# Designing a minibinder for ubiquitin-like protein 3

The target is ubiquitin-like protein 3, a small animal protein with a ubiquitin-like fold. The site considered here is a stretch of its β-sheet together with the neighbouring loops.

Target sequence: MSSNVPADMINLRLILVSGKTKEFLFSPNDSASDIAKHVYDNWPMDWEEEQVSSPNILRLIYQGRFLHGNVTLGALKLPFGKTTVMHLVARETLPEPNSQGEPCAREGSHSSHRQPFKSGSAFLGNSEGKKFS

The binder is a 72-residue minibinder with three helices and an arginine-rich tail.

Starting sequence: MSRREILRRYLKMMERAIERGDLEGFEELIRELLSEVDEEEREEVQIAITKFINDNIDIIEEKFLRRRRRRR

A model of the two together, with the target as the first chain:
């Protein structure tokens, strides 16, 4: 039992890919981005091999769900006074969608289709321009 | 079935869920895996899940979070 966790705080145990863990106390008002920044600013000495270059590349994952930066712990309805496990991973790729390459992969959809959106970001192909490739 | 075998099975199913873009199935598989293991093993399994997610984080974001807009 986490008897040392204040009744109005949430104890997060963050687990890294390396298997290292560390517990941090947060309030229900802390968002996922607040947590990432706090952990970055208070990076444990035991985690120096896992140091990241920016808090923006940290992602919190709760039960398989990537938490959007705006999500607060209170919105997740986590239990007070208990330890909740979340996964902390680093995305070494871009922090935000930046269009690059073309998604010409299997869709062949590139010029004969116009993708309706998302304005997005991920990767998937390299149809440089329309030329070929 | 040993815990290691259970973990391997779930990790394969999780990989397939990623390939399908099935976020809900992926999340459910994680919850099911955690319910299958004893309390004593749960931290080790959580670490394995974290490692799996990190190993596949680019495609997970692509399939689950970024809506697939065109690259560029």
């Amino acid at each position: 039992m986490s008897s040392n966790v204040p009744a109005d705080m949430i104890n997060l145990r963050l687990i890294l890919v390396s298997g290292k863990t560390k517990e941090f106390l947060f309030s229900p008002n802390d968002s996922a981005s607040d947590i990432a920044k706090h952990v970055y600013d208070n990076w444990p000495m035991d985690w120096e091999e896992e140091q990241v270059s920016s808090p923006n590349i940290l992602r919190l994952i709760y039960q398989g769900r990537f938490l959007h930066g705006n999500v607060t712990l209170g919105a997740l309805k986590l239990p007070f006074g208990k330890t909740t496990v979340m996964h902390l991973v680093a995305r070494e790729t871009l922090p935000e969608p930046n269009s690059q390459g073309e998604p010409c992969a299997r869709e062949g959809s590139h010029s004969s289709h116009r993708q309706p959106f998302k304005s997005g970001s991920a990767f998937l192909g390299n149809s440089e321009g329309k030329k070929f490739s | 079935m040993s815990r290691r075998e259970i973990l391997r099975r779930y990790l394969k199913m999780m990989e397939r869920a990623i390939e399908r873009g099935d976020l809900e199935g992926f999340e459910e598989l994680i919850r099911e895996l955690l319910s299958e293991v004893d309390e004593e093993e749960r931290e080790e399994v959580q670490i394995a899940i974290t490692k799996f997610i990190n190993d596949n984080i680019d495609i997970i974001e692509e399939k689950f979070l970024r809506r697939r807009r065109r690259r560029r």

Every structure here, and every rise, fall or tie in binding, is a computational estimate rather than a measurement. Each trial alters the running best, initially the starting design, which the predictions cannot place reliably on the target.

## The binder's tail and helix 3

Q: In trial 1, what is the net effect on binding of asparagine in place of Arg66?

A: No net effect is predicted. The tail loses a positive charge, but neither version docks convincingly, and Arg66 stays.

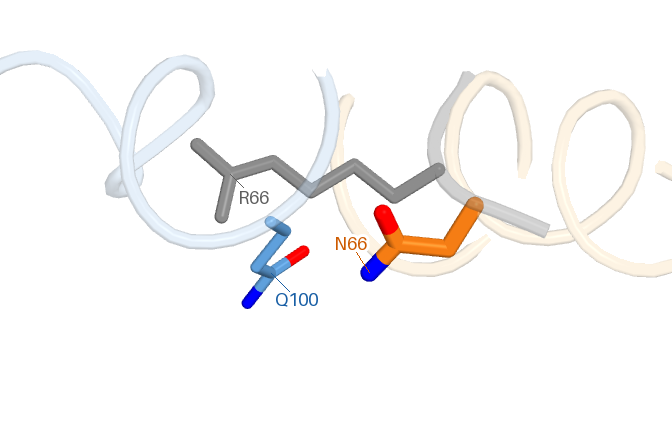
An overlay shows asparagine in place of Arg66 near the target's Gln100, with the old side chain gray, the new one orange and target residues blue. In every panel, a dashed line is a polar contact in that particular model; the text follows the consensus of the predictions, so the two can differ.

Q: Is trial 2, glutamine in place of Arg71, bad news for binding?

A: It is neutral news in the prediction. Removing this other tail charge leaves the binder's placement uncertain, and the substitution is dropped.

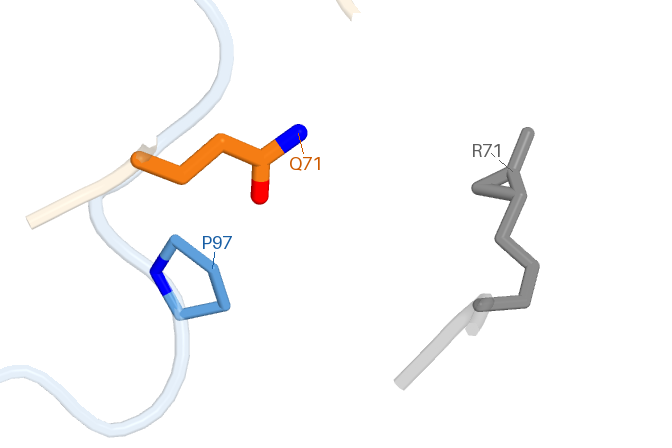
An overlay shows glutamine in place of Arg71 near the target's Pro97.

Q: In trial 3, what do phenylalanine in place of Lys51 and glutamine in place of Arg70 do to affinity?

A: They reduce predicted affinity, and neither is kept. Helix 3 and the tail each lose a positive charge, but with no reliable pose, the blame cannot be assigned.

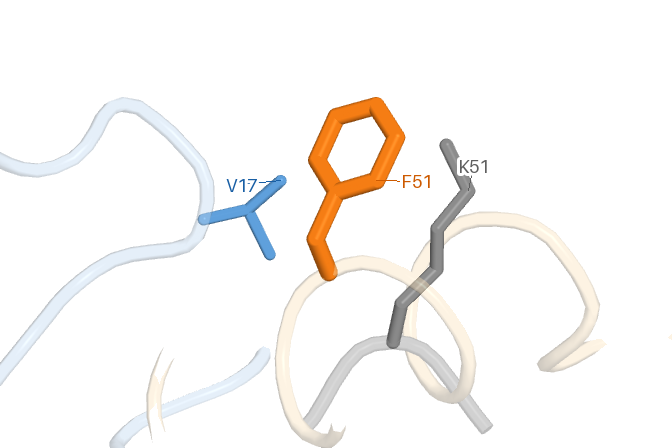
Phenylalanine in place of Lys51 is shown with the target's Val17.

Q: What is the net effect of trial 4, alanine in place of Thr50?

A: Computed binding is about the same, so Thr50 stays. Alanine generally suits helices better than threonine, yet the binder still finds no definite position.

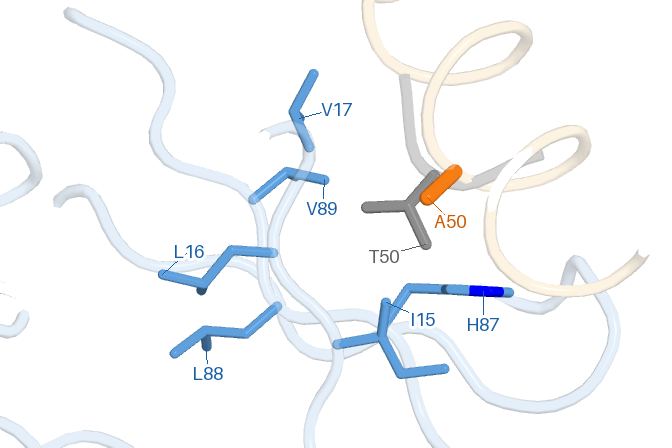
Alanine in place of Thr50 is shown with the target's Ile15, Leu16, Val17 and His87.

Q: Does trial 5, tryptophan in place of Glu62, spell trouble for binding?

A: No, the modelled result is about even. A large aromatic ring on helix 3 does not settle the docking, and it is not kept.

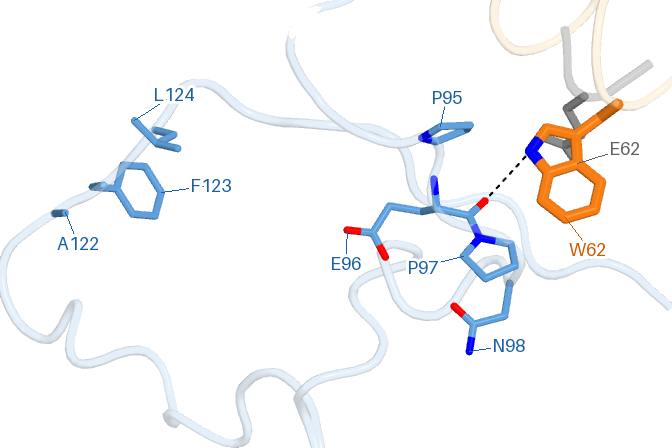
Tryptophan in place of Glu62 is shown with the target's Pro95, Pro97 and Phe123.

Q: What does trial 6, aspartate in place of Glu62, do to affinity?

A: It leaves predicted affinity about where it was, and Glu62 remains. The acid is one carbon shorter and the pose still uncertain. Such ties say little about what a docked binder would need.

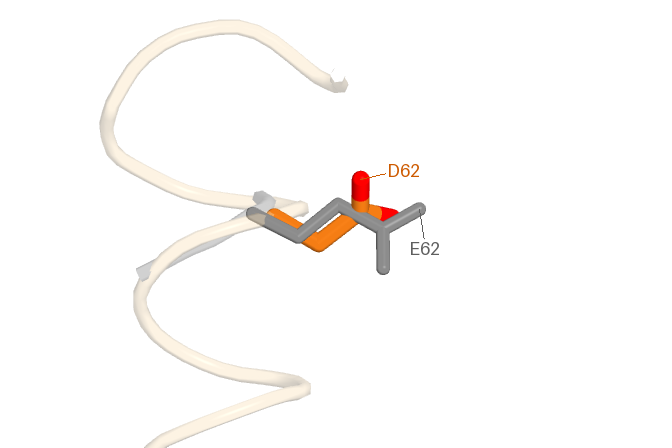
An overlay shows aspartate in place of Glu62, with no target residue close enough to draw.

## The binder's helix 2

Q: In trial 7, what is the net effect of glutamine in place of Glu27?

A: A net gain in predicted binding, making this the running best. The binder now docks credibly, with Gln27 resting against the target's Arg65. An acid might seem the natural partner for arginine, but a neutral amide may be easier to shield from water here.

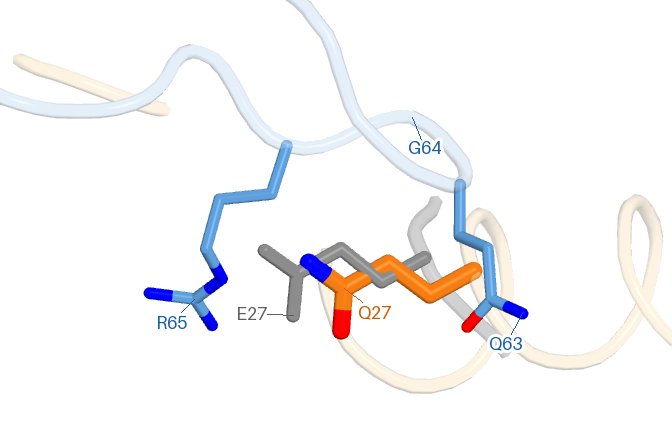
Glutamine in place of Glu27 is shown with the target's Gln63, Gly64 and Arg65.

Q: Is trial 8, tyrosine in place of Gln27, bad news?

A: Yes, predicted binding suffers, and Gln27 stays. Where glutamine lies against the target's Arg65, tyrosine leaves no dependable pose. Neutrality alone seems insufficient, and the rigid ring may fit this loop poorly.

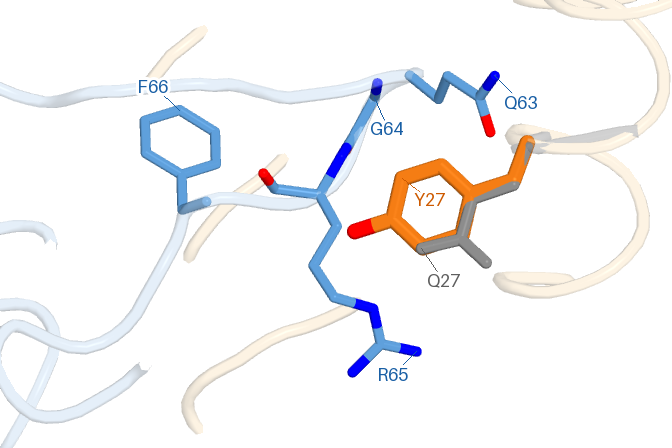
An overlay shows tyrosine in place of Gln27 with the target's Gln63, Gly64, Arg65 and Phe66.

## Along helix 3 and its neighbour

Q: What does trial 9, arginine in place of Glu61, do to affinity?

A: It lowers computed affinity. Glu61 packs against the target's Arg91 and forms a salt bridge with it. Reversing the charge probably turns attraction into repulsion, and the docking becomes uncertain. Glu61 is retained.

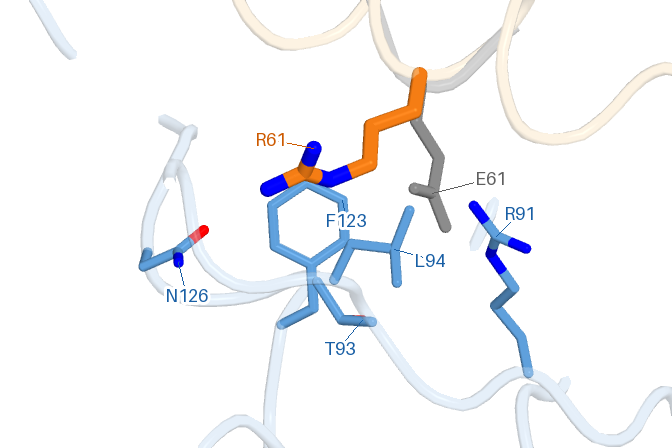
An overlay shows arginine in place of Glu61 with the target's Arg91, Thr93 and Leu94.

Q: What is the net effect of trial 10, phenylalanine in place of Glu43?

A: A large predicted loss, so Glu43 stays. It only grazes the target's Arg13 and Thr21, yet with phenylalanine the binder cannot be placed reliably. Such light contacts do not explain the size of the drop, though an acid may suit the nearby arginine better.

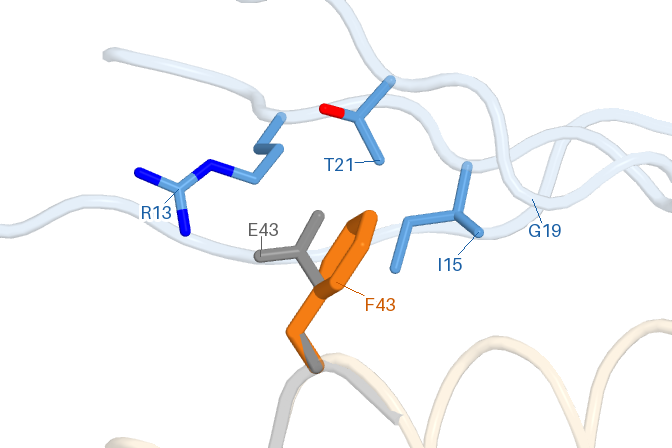
An overlay shows phenylalanine in place of Glu43 with the target's Arg13, Ile15, Gly19 and Thr21.

Q: Does trial 11, arginine in place of Lys51, hurt binding?

A: No, predicted binding rises, and Arg51 joins the running best. Lysine simply leans on the target's Val17. As the pose shifts, arginine keeps that contact and adds hydrogen bonds to the backbone of the target's Val17 and Ser18. Its long reach and branched tip, rich in hydrogen-bond donors, probably suit the loop's carbonyls.

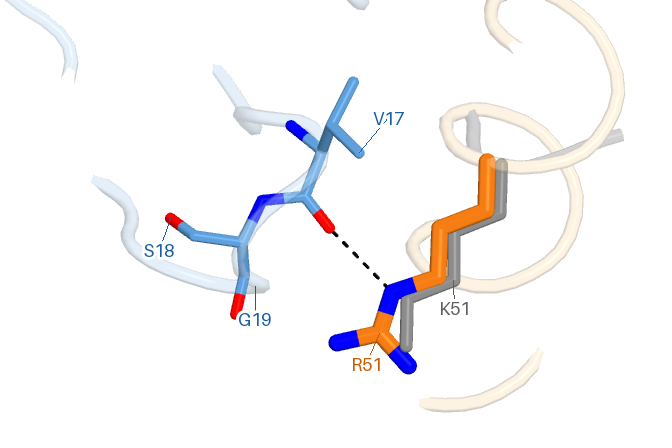
Arginine in place of Lys51 is shown with the target's Val17, Ser18 and Gly19.

Q: What does trial 12, aspartate in place of Gln46, do to affinity?

A: It sharply reduces predicted affinity and is dropped. Gln46 packs against the target's Ile15, Val85 and His87 and hydrogen-bonds to His87. The shorter aspartate keeps these contacts except the packing on His87.

The binder also shifts. Its Thr50 loses a hydrogen bond to the target's His87, and its Phe26 leaves the target's Gly64. The binder's Ile30 and Ile53 now meet the target's Gly64 and Val89, respectively, but apparently do not compensate.

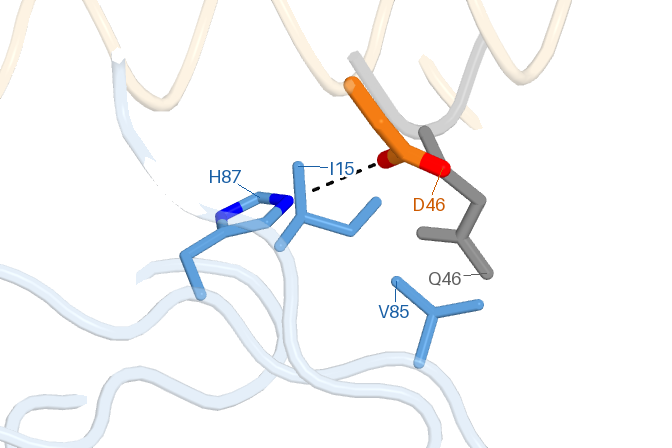
Aspartate in place of Gln46 is shown with the target's Ile15, Val85 and His87.

Q: In trial 13, what is the net effect of isoleucine in place of Phe26 with arginine in place of Asn54?

A: A large loss in modelled binding, and both are discarded. Phe26, on helix 2, covers the target's Gly64, while Asn54 touches the target's Val17. The variant has no trustworthy pose. Losing the flat ring or crowding the valine could each be responsible.

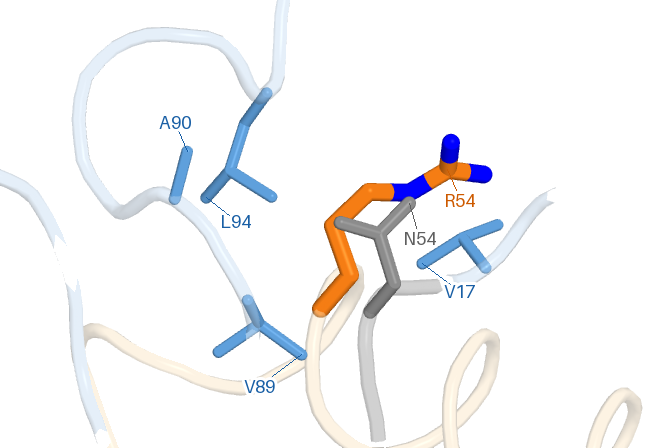
Arginine in place of Asn54 is shown with the target's Val17, Val89, Ala90 and Leu94.

Q: Is trial 14, histidine in place of Arg51, bad news?

A: Yes, predicted binding suffers badly, so Arg51 stays. Arginine packs on the target's Val17 and bonds to the backbone there and at Ser18, whereas histidine leaves the docking unresolved. It is shorter and mostly uncharged, and probably cannot stand in for the long, positive side chain.

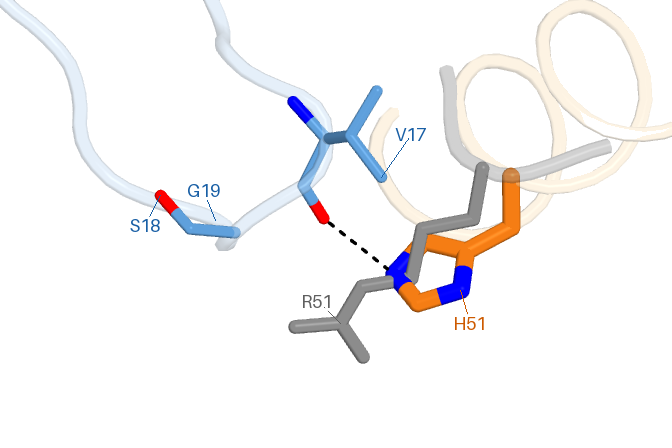
Histidine in place of Arg51 is shown with the target's Val17, Ser18 and Gly19.

Q: In trial 15, what do aspartate in place of Gln46 and tyrosine in place of Ile57 do to affinity?

A: They raise predicted affinity, and both enter the running best. Ile57 touches the target's Phe66 and Arg91, and the larger tyrosine also reaches the target's Arg59 and Val89. An aromatic ring suits this mix of greasy side chains and arginines. Asp46 now retains all of glutamine's contacts.

In the shifted pose, the binder's Phe26 meets the target's Phe66, and Gln27 hydrogen-bonds to the backbone of the target's Gly64. The binder's Thr50 loses its packing on Ile15 and its hydrogen bond to His87, and Glu61 no longer packs on Arg91. Since aspartate alone fares so poorly, tyrosine probably drives the gain, although it is never tried alone.

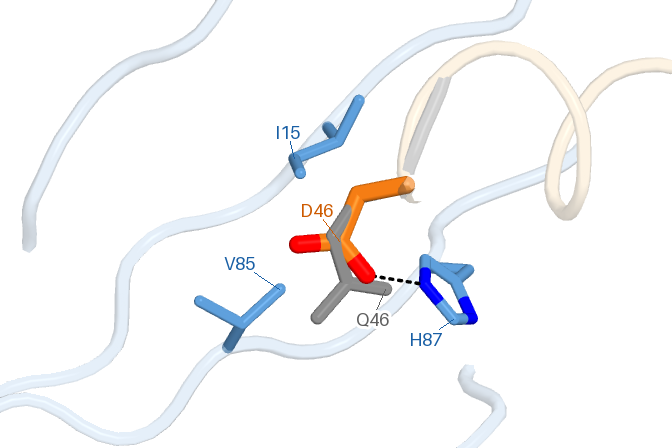
An overlay shows aspartate in place of Gln46 with the target's Ile15, Val85 and His87.

## Across the helices and tail

Q: What is the net effect of trial 16, histidine in place of Ile18?

A: A large computed loss, and Ile18 stays. This helix 1 residue has no lasting contact with the target, yet histidine unsettles the docking. The interface offers no explanation, but isoleucine may help hold the binder's own helices together.

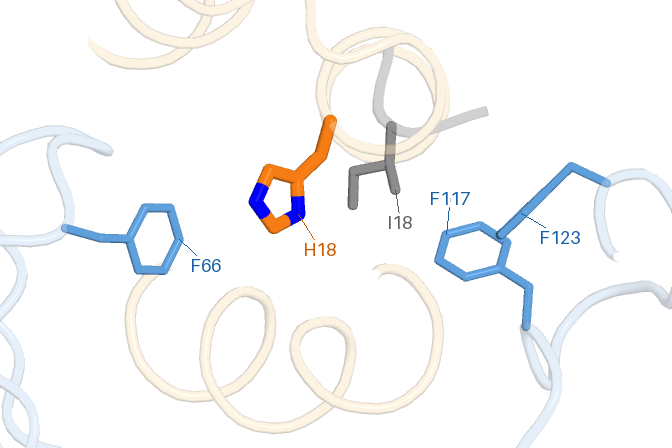
An overlay shows histidine in place of Ile18 with the target's Phe66, Phe117 and Phe123.

Q: Is trial 17, methionine in place of Glu15 with tyrosine in place of Asp55, bad news?

A: No, predicted binding improves, and both are carried forward. Glu15, on helix 1, only brushes the target's Phe123, and Met15 makes no persistent contact. Neither does either residue at position 55 on helix 3. The pose shifts, but these contacts do not explain the gain, and neither substitution can be credited alone.

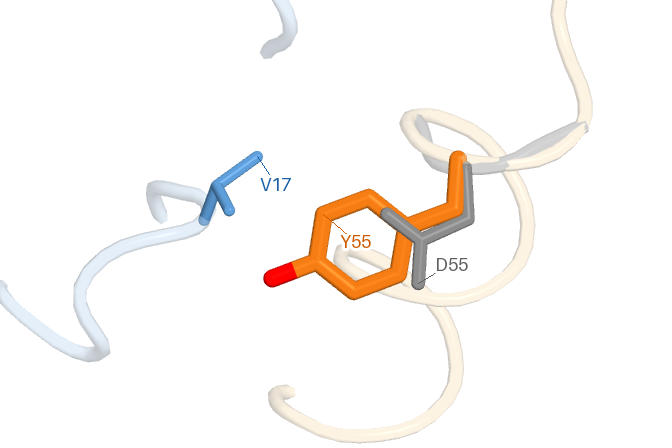
An overlay shows tyrosine in place of Asp55 near the target's Val17.

Q: In trial 18, what do leucine in place of Glu24 and glutamate in place of Arg66 do to affinity?

A: They greatly reduce predicted affinity, and neither is kept. Glu24 on helix 2 and Arg66 in the tail have no steady target partners, so lost contacts do not explain why the pose becomes unreliable.

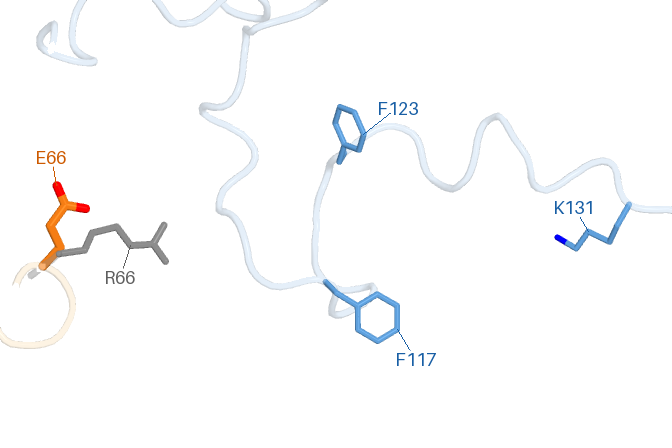
Glutamate in place of Arg66 is shown with the target's Phe117, Phe123 and Lys131.

Q: What is the net effect of trial 19, leucine in place of Glu24 alone?

A: Essentially none is predicted, so Glu24 stays. The pose shifts, but neither side chain engages the target consistently. This suggests that the preceding loss comes from the charge reversal at binder position 66, alone or combined with leucine.

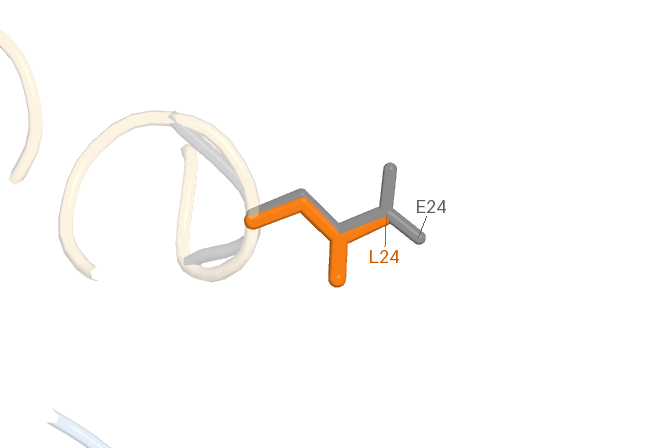
An overlay shows leucine in place of Glu24, with no target residue close enough to draw.

## What the target wants

The best design overall comes from trial 17 and carries Met15, Gln27, Asp46, Arg51, Tyr55 and Tyr57. It is predicted to bind far better than the start, with a confidently modelled interface.

Final sequence: MSRREILRRYLKMMMRAIERGDLEGFQELIRELLSEVDEEEREEVDIAITRFINYNYDIIEEKFLRRRRRRR

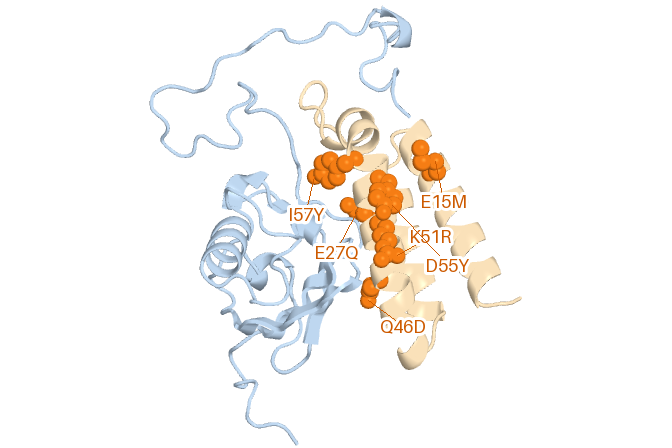
The final complex shows the target in pale blue, the binder in pale orange and the side chains that differ from the start as orange spheres.

The predictions favor a binder that lays helix 3 across the sheet. There, binder residues Asp46, Ile49 and Thr50 gather around the target's His87, with Asp46 supplying a hydrogen bond. The binder's hydrophobic Phe26, Ile53, Tyr57, Ile60 and Leu65 surround the target's Phe66. A large aromatic at binder position 57 appears useful because it also reaches the target's Val89 and Arg91.

At the loops, the predictions favor specific polar partners: arginine at binder position 51 for the backbone of the target's Val17 and Ser18, glutamine at 27 for its Gly64 and Arg65, and glutamate at 61 for its Arg91.

They disfavor tyrosine at binder position 27, phenylalanine at 43, histidine at 18 or 51, arginine at 61 and probably glutamate at 66. Aspartate at 46 is also best avoided on its own, since it fares well only alongside Tyr57.